# Nanobody variants against a response regulatory domain

The target is a response regulatory domain-containing protein from a Dehalococcoidia bacterium.

Target sequence: MQEQRRVLVVGRDTDDMDTVTSTLEGSGYSVTGTLHDDIAIDLAASSEFDAILMADMTQKERTELRGEVLRKQPKIKVVQAEGPESVLTLLKQALR

Starting nanobody, numbered sequentially: QVQLVETGGGLVQAGGSLRLSCATSGFGKKIDLMGWYRQAPGKERELVASIFGKKQKIYADSVKGRFTISRDNAKNTISLEMNSLKPDDTAVYYCNIHEGGGRSERNWGQGTQVTVSS

The predicted pose of the binder on its target:
Amino acid sequence: MQEQRRVLVVGRDTDDMDTVTSTLEGSGYSVTGTLHDDIAIDLAASSEFDAILMADMTQKERTELRGEVLRKQPKIKVVQAEGPESVLTLLKQALR
Amino acid sequence: QVQLVETGGGLVQAGGSLRLSCATSGFGKKIDLMGWYRQAPGKERELVASIFGKKQKIYADSVKGRFTISRDNAKNTISLEMNSLKPDDTAVYYCNIHEGGGRSERNWGQGTQVTVSS
């Protein structure tokens, strides 16, 4: 049975989160989204994800979250997006 | 200001079921994440189940298919239905809720004890 790719999305904006989630689910991904970094870290500790996608975050926030998540899942692919329009392309590249 | 009231723990035989509830109050305009954590003796606290928004649910791999998280917005409660309980599920269970607003605050109460005997 082919497993559906699992993506953790972390963002700051509710509308962007809705758009990103809908876009990725429409392309066949299993999406888990949160607006809270500590929940993202807890999720990475409790469940396996193929990628984490970070949106609407400053560089400092991305660097800190990336470090924490990689400690929990060293093989997770990390994707950074400026907004929802590029997320599918970037995710496909990272998971290639 | 934030109030979390956990109920429903107890002693149950393996294979049994329990339903935990967390009544919530004192939160501001945006409660956007709710979760259950557990901590067994000698182990780190771990996420058991989380609900985000209206429909997104995630479960720790160890409880998938056996536990169900649900949210009742009219009553401001979240629940954890636990079926097919195993001795390894023995732990203190904690409810955790995040408000929007940019500052994450984790307050852990006393929790509710779940003990699964063989």

The binding outcomes below rest on predicted structures, and both are computed rather than measured.

## Across the three CDR loops

The first variant changes the nanobody's Phe52 to Met and Ile58 to Val in CDR2, and Arg106 to Gln in CDR3. Predicted binding is about unchanged from the starting design, which remains the baseline, the best design so far. Neither molecule settles into a reliable position on the target, so there are no contacts to compare.

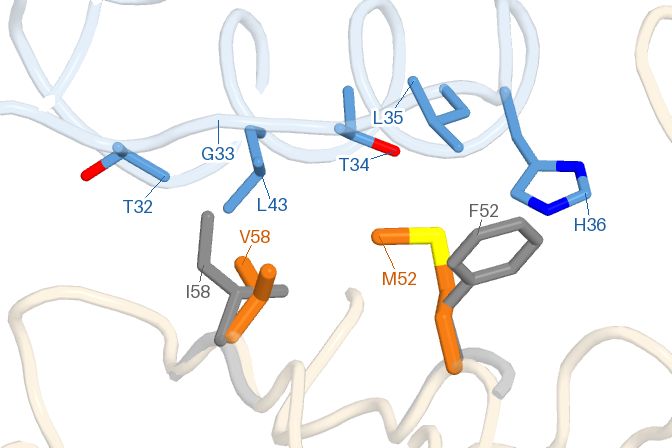
Phe52 to Met and Ile58 to Val near target residues Thr32 to His36 and Leu43, with the old binder laid onto the new pose, old side chains gray, new ones orange and target residues blue. Throughout, dashed lines are the polar contacts of just the one model drawn; the text goes by what most predictions agree on, which may be fewer bonds.

Ile58 to Val on its own gives roughly equal predicted affinity. The mutation removes one carbon from a branched hydrophobic side chain. The binding position is still uncertain, and the baseline keeps Ile58.

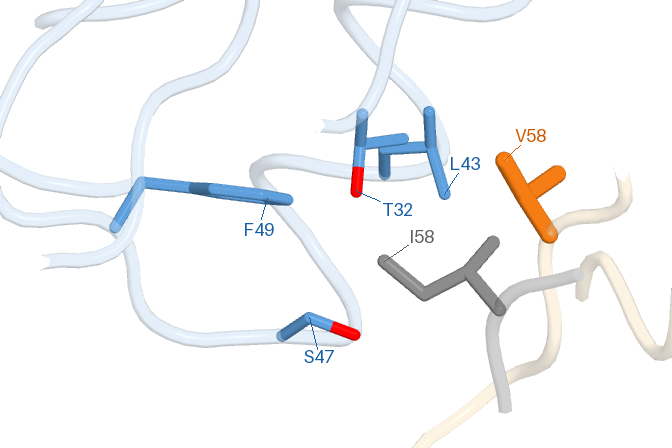
Ile58 to Val, with target Thr32, Leu43, Ser47 and Phe49.

Next come Asp32 to Ile in CDR1 and Arg106 to Ser, which the calculations indicate disfavor complex formation. Each removes a charge, but without a dependable model of the complex, the loss cannot be traced to either. The pair is dropped.

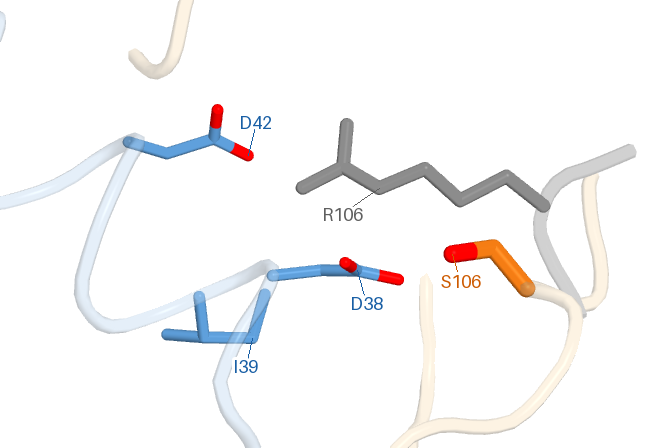
Arg106 to Ser, with target Asp38, Ile39 and Asp42.

With Asp32 to Ser, His98 to Tyr in CDR3 and Arg106 to Asn, the predicted hold on the target is looser than the baseline's. This variant also gives up the positive charge at 106, although so did the first, at no apparent cost. No trustworthy contacts explain the result, and the baseline stands.

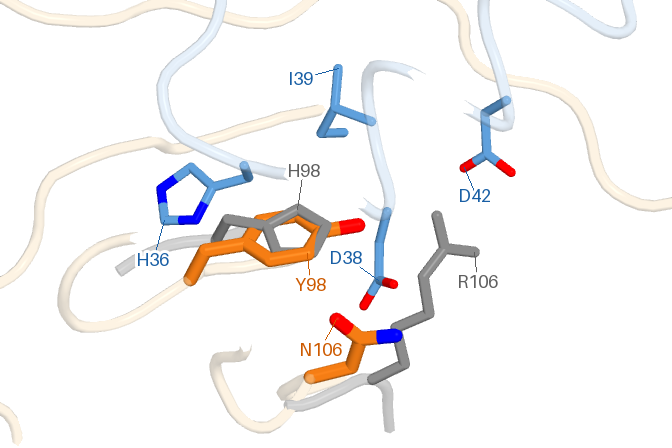
His98 to Tyr and Arg106 to Asn, with target His36, Asp38, Ile39 and Asp42.

Changing Tyr59 to Phe in CDR2, along with Gly100 to Lys and Ser104 to His in CDR3, probably does little to affinity, according to the model. Removing a hydroxyl and enlarging two loop residues leaves the placement unresolved. None of the three is kept.

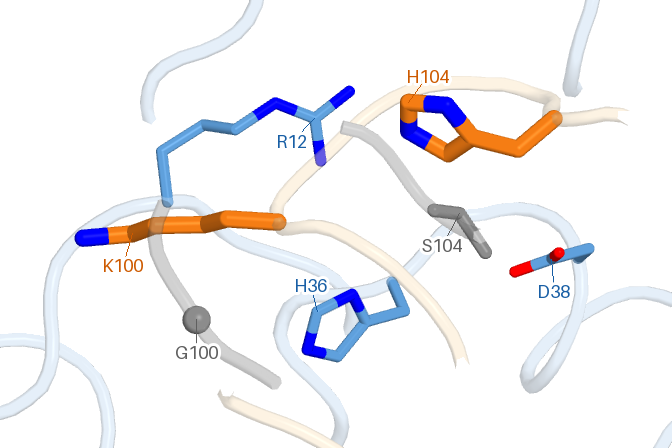
Gly100 to Lys and Ser104 to His, with target Arg12, His36 and Asp38.

The next variant pairs Leu33 to Asn in CDR1 with Gly101 to Pro in CDR3, and predicted binding improves. A defined complex now appears, with Asn33 resting against target His36 and Pro101 against target Arg12 and Leu35, all loop residues. Proline restricts the backbone where glycine leaves it free, so it may help CDR3 settle, though either mutation could be responsible. This variant becomes the baseline.

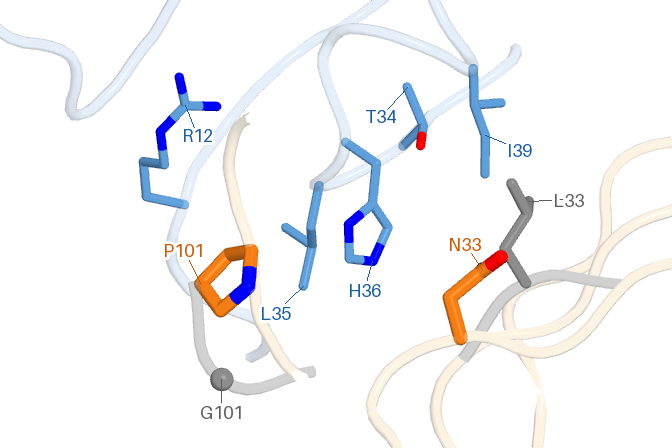
Leu33 to Asn and Gly101 to Pro, with target Arg12, Thr34, Leu35, His36 and Ile39.

## The CDR2 face

Ser50 to Arg and Phe52 to Tyr, both in CDR2, bring a loss of predicted affinity. In the baseline, Ser50 just grazes target Ile39, while Phe52 lies against target Met17, Gly33, Thr34 and Leu35. The variant no longer has a reliable binding position. A long, charged arginine may not fit where serine sat, or the tyrosine hydroxyl may be hard to accommodate on this largely nonpolar patch. Both are discarded.

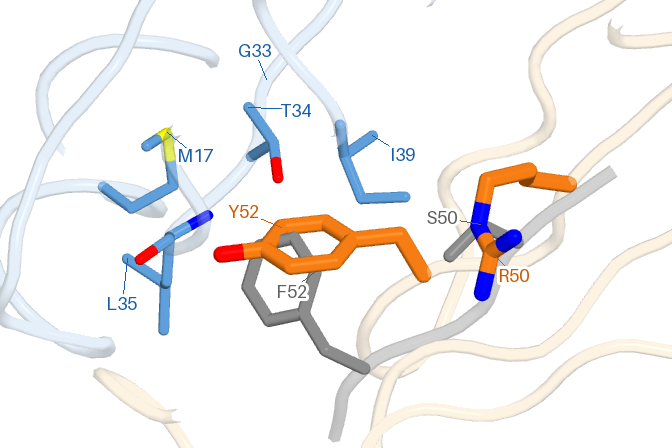
Phe52 to Tyr and Ser50 to Arg, with target Met17, Gly33, Thr34, Leu35 and Ile39.

Ile58 to Phe, combined with Gly102 to Ser in CDR3, is calculated to favor complex formation strongly. Ile58 touches only Thr32 on a target strand and Leu43 on a target helix. Phe58 keeps both and extends to target Ser46, Ser47 and Phe49, suggesting that a broad, flat ring covers this surface more fully. Ser102 only brushes target His36, giving up the backbone hydrogen bonds that Gly102 makes with target Leu35 and Asp37.

The nanobody's other contacts shift too. Asn33 moves from target His36 to Ile39, Pro101 leaves target Arg12, and framework Leu47 now meets target Asp42 and forms a backbone hydrogen bond to target Ser46. The contacts point toward Phe58 as the larger contributor, but this variant cannot separate the two mutations. Both enter the baseline.

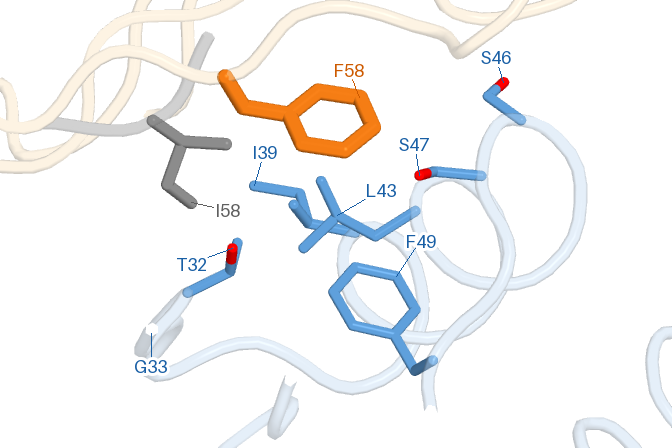
Ile58 to Phe, with target Thr32, Leu43, Ser46, Ser47 and Phe49 among the residues drawn.

With Phe58 to Tyr alone, the predicted grip is far looser than the baseline's. Tyr58 retains target Thr32 and Leu43 but loses Ser46, Ser47 and Phe49. Nearby, the nanobody's Phe52 loses target Leu35, and its Gln56 loses both its contact with target Thr32 and its hydrogen bond to the backbone of target Gly33. The only chemical difference is a hydroxyl, which probably lacks room or a bonding partner and displaces the ring, disturbing its neighbors. Phe58 stays.

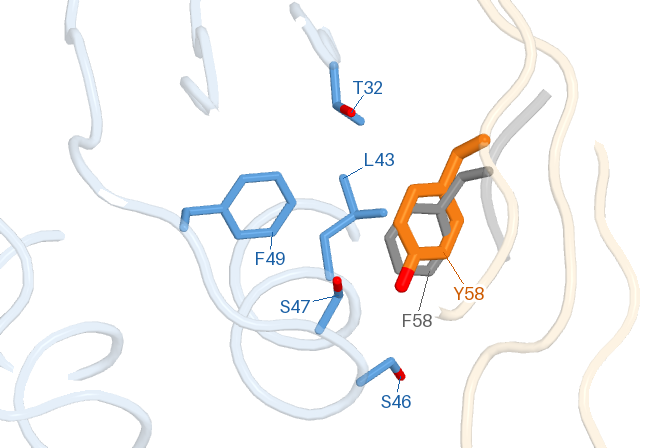
Phe58 to Tyr, with target Thr32, Leu43, Ser46, Ser47 and Phe49.

## CDR3 and its neighbors

His98 to Arg, at the base of CDR3, probably boosts affinity, according to the model. Both side chains lie against target His36 and Ile39, but histidine's hydrogen bond to target Asp38 becomes a salt bridge with arginine. The nanobody's Asp32 also gains contact with target Leu35. Histidine is mostly uncharged at neutral pH, so a full positive charge plausibly suits this acidic helix better while preserving the packing. Arg98 joins the baseline.

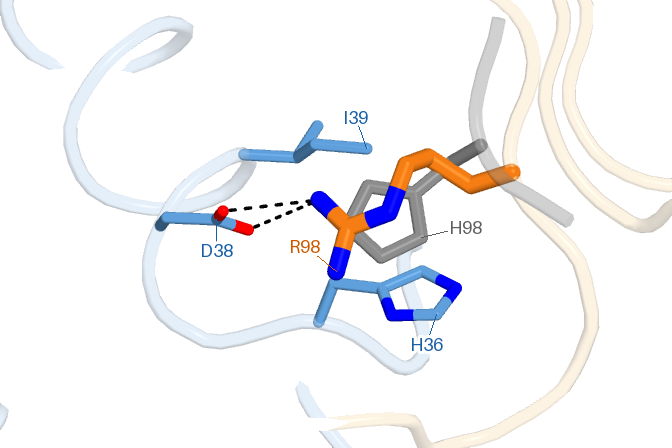
His98 to Arg, with target His36, Asp38 and Ile39.

A variant carrying Asn33 to Leu, Gly100 to Lys and Pro101 to Leu has weaker predicted binding. Leu33 meets target Ile39 just as Asn33 does, and Lys100 adds contact with target Leu35 while keeping the backbone hydrogen bond to target His36. Leu101, however, makes no lasting contact, whereas the baseline's Pro101 sits against target Arg12 and Leu35.

The nanobody's Asp32 gains hydrogen bonds to target Thr34 and the backbone of Leu35, but its Phe52 loses target Leu35 and its Gln56 loses target Thr32. The new contacts near CDR1 may come at the expense of CDR2's fit. The baseline is retained.

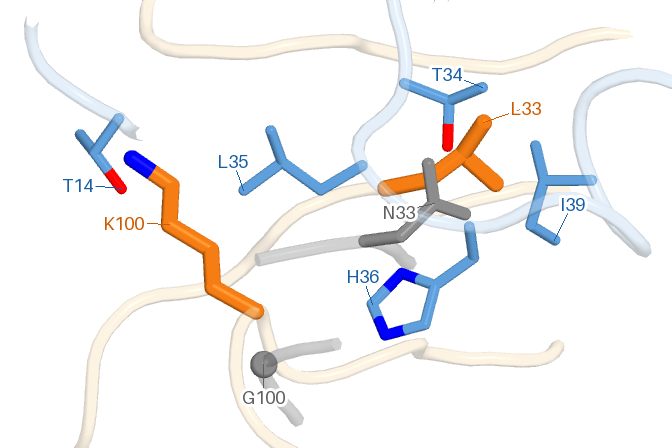
Gly100 to Lys and Asn33 to Leu, with target Thr14, Thr34, Leu35, His36 and Ile39.

Phe58 to Leu together with Pro101 to Leu produces a large loss of predicted affinity. Leu58 keeps most of the ring's partners but misses target Ser46, and Leu101 only skims target Arg12, Leu35 and His36. The nanobody's Phe52 slides from target Met17 and Gly33 toward Thr32 and Leu43, its Asp32 loses a hydrogen bond to target His36, and its Asp61 comes close to the like-charged target Glu48. Hydrophobicity alone may not replace the ring's shape at 58, although Leu101 could share the blame. Neither is kept.

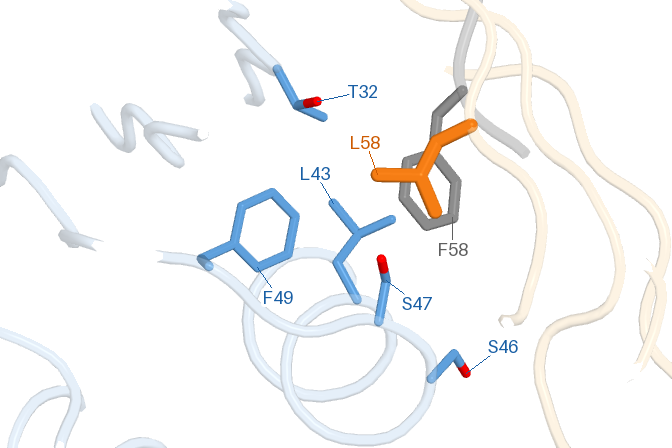
Phe58 to Leu, with target Thr32, Leu43, Ser46, Ser47 and Phe49.

Arg103 to Tyr in CDR3 is calculated to be about neutral toward complex formation. Neither side chain touches the target consistently, which probably explains why so large a chemical change matters so little. The baseline keeps Arg103.

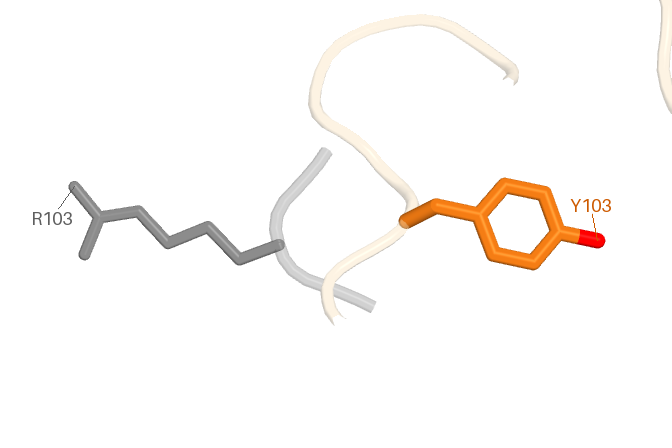
Arg103 to Tyr, with the old binder laid onto the new pose and no target residue close enough to draw.

With Gly100 to Ile and Ser102 to Asn, the modelled hold is neither appreciably firmer nor looser. Ile100 trades glycine's backbone hydrogen bond to target His36 for packing against target Leu35, which the nanobody's Asp32 no longer reaches. Asn102, like serine, merely brushes target His36. These small exchanges seem to cancel, and the baseline is unchanged.

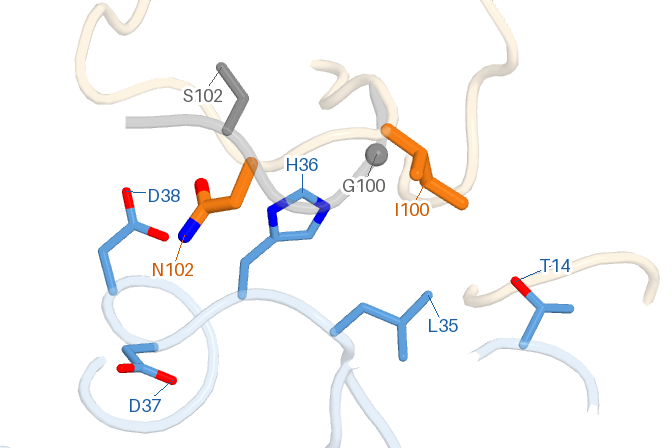
Gly100 to Ile and Ser102 to Asn, with target Thr14, Leu35, His36, Asp37 and Asp38.

## The CDR2 rings and the surrounding loops

Phe52 to Leu plus Arg106 to Lys probably lowers affinity, according to the model. Leu52 touches only target Leu43, abandoning the ring's patch of Met17, Gly33, Thr34 and Leu35. The nanobody's Gln56 and Phe58 both lose target Thr32, and its Asp32 loses target Leu35. Lys106 preserves arginine's salt bridges to target Asp38 and Asp42, though not its packing on Asp38. With the charge pairing intact, the missing ring is the likelier cause, but it is not tested alone here. The pair is set aside.

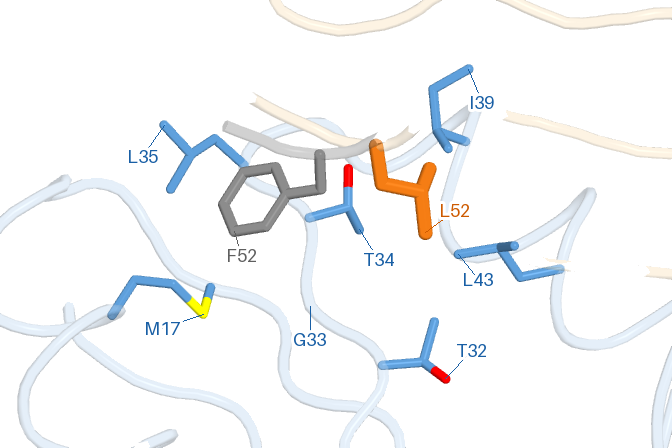
Phe52 to Leu, with target Met17, Gly33, Thr34, Leu35 and Leu43 among the residues drawn.

For Phe58 to Gln with Pro101 to Gly, predicted binding is weakened. Gln58 still lies against target Thr32 and Leu43 and adds a hydrogen bond to Thr32, but it does not reach target Ser46, Ser47 or Phe49. Gly101 gives up target Arg12 and Leu35 for a slight touch on His36.

The nanobody's framework residues Leu47 and Asp61 lose hydrogen bonds to target Ser46 and Ser47, respectively, and its Arg103 approaches the like-charged target Arg12. New backbone hydrogen bonds, from Tyr59 to target Ser47 and from Ser102 to target His36, apparently do not compensate. The baseline stands.

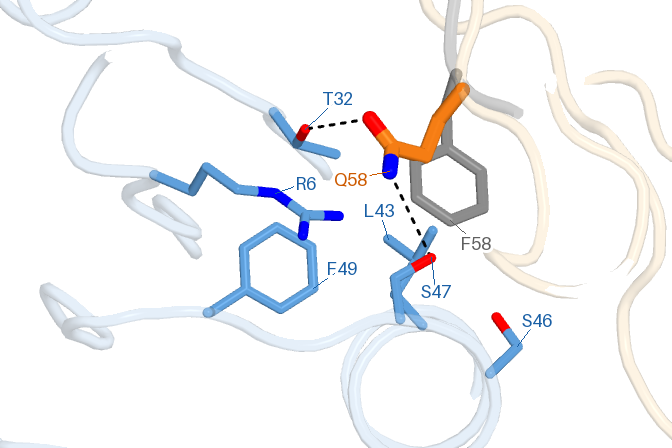
Phe58 to Gln, with target Arg6, Thr32, Leu43, Ser46, Ser47 and Phe49.

Combining Asp32 to Ile, Asn33 to Phe and Pro101 to Gly gives a gain in predicted affinity. Asp32 lies against target Leu35 and hydrogen-bonds to target His36, whereas Ile32 only grazes those two and target Thr14. Phe33 keeps asparagine's contact with target Ile39, Gly101 again just touches target His36, and the nanobody's Glu99 gains a backbone hydrogen bond to that histidine.

The contacts do not fully explain the gain. A phenyl ring may suit Ile39 better, and removing Asp32 may spare the cost of burying a charge. Because Gly101 appears in both this variant and the previous one, the earlier loss more likely reflects Gln58. All three mutations are carried forward.

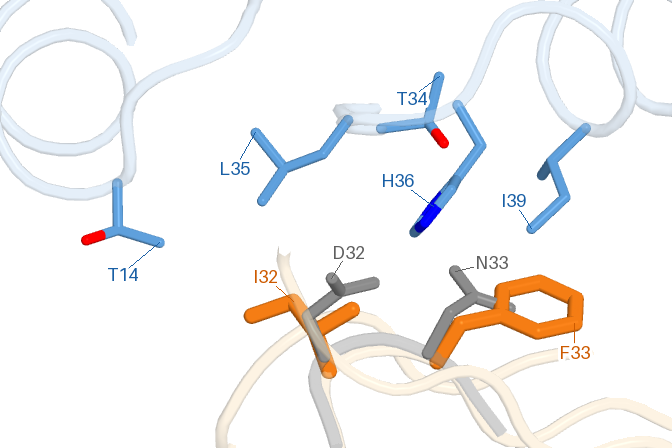
Asp32 to Ile and Asn33 to Phe, with target Thr14, Thr34, Leu35, His36 and Ile39.

## The whole interface

This last variant is the best overall, with a confidently modelled interface and far stronger predicted binding than the start. It differs from the starting nanobody by Asp32 to Ile, Leu33 to Phe, Ile58 to Phe, His98 to Arg and Gly102 to Ser.

Final sequence: QVQLVETGGGLVQAGGSLRLSCATSGFGKKIIFMGWYRQAPGKERELVASIFGKKQKFYADSVKGRFTISRDNAKNTISLEMNSLKPDDTAVYYCNIREGGSRSERNWGQGTQVTVSS

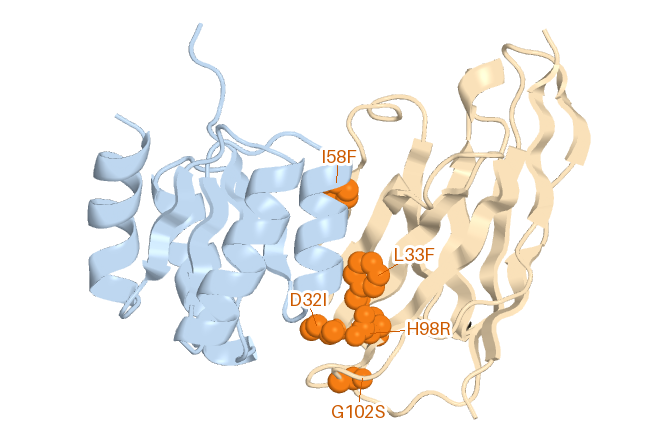
The whole final complex, with the target pale blue, the binder pale orange and side chains that differ from the start shown as orange spheres.

The predictions favor two phenylalanines in CDR2: Phe58 spanning the target from Thr32 and Leu43 to Phe49, and Phe52 covering target Met17 and Gly33 through Leu35. Between them, the nanobody's Gln56 hydrogen-bonds to the backbone of the target strand. Tyrosine at 58 is the clearest thing to avoid. Leucine or glutamine there, and leucine or tyrosine at 52, also fare poorly, though only in combination with other mutations.

Against the target's acidic helix, the predictions favor positive charge, with Arg98 pairing with target Asp38 and Arg106 with target Asp38 and Asp42. The best design also places Phe33 on target Ile39 and uses CDR3 backbone hydrogen bonds to hold target His36. Position 103 tolerates tyrosine, and 101 can be proline or glycine, while both variants with leucine at 101 lose ground.

The nanobody's framework completes the modelled interface: Tyr37 and Leu47 meet target Asp42, Ala60 rests on target Ser46, and Asp61 forms a salt bridge with target Arg6. These positions are untested, but their contacts argue for keeping them alongside the two rings and the two arginines.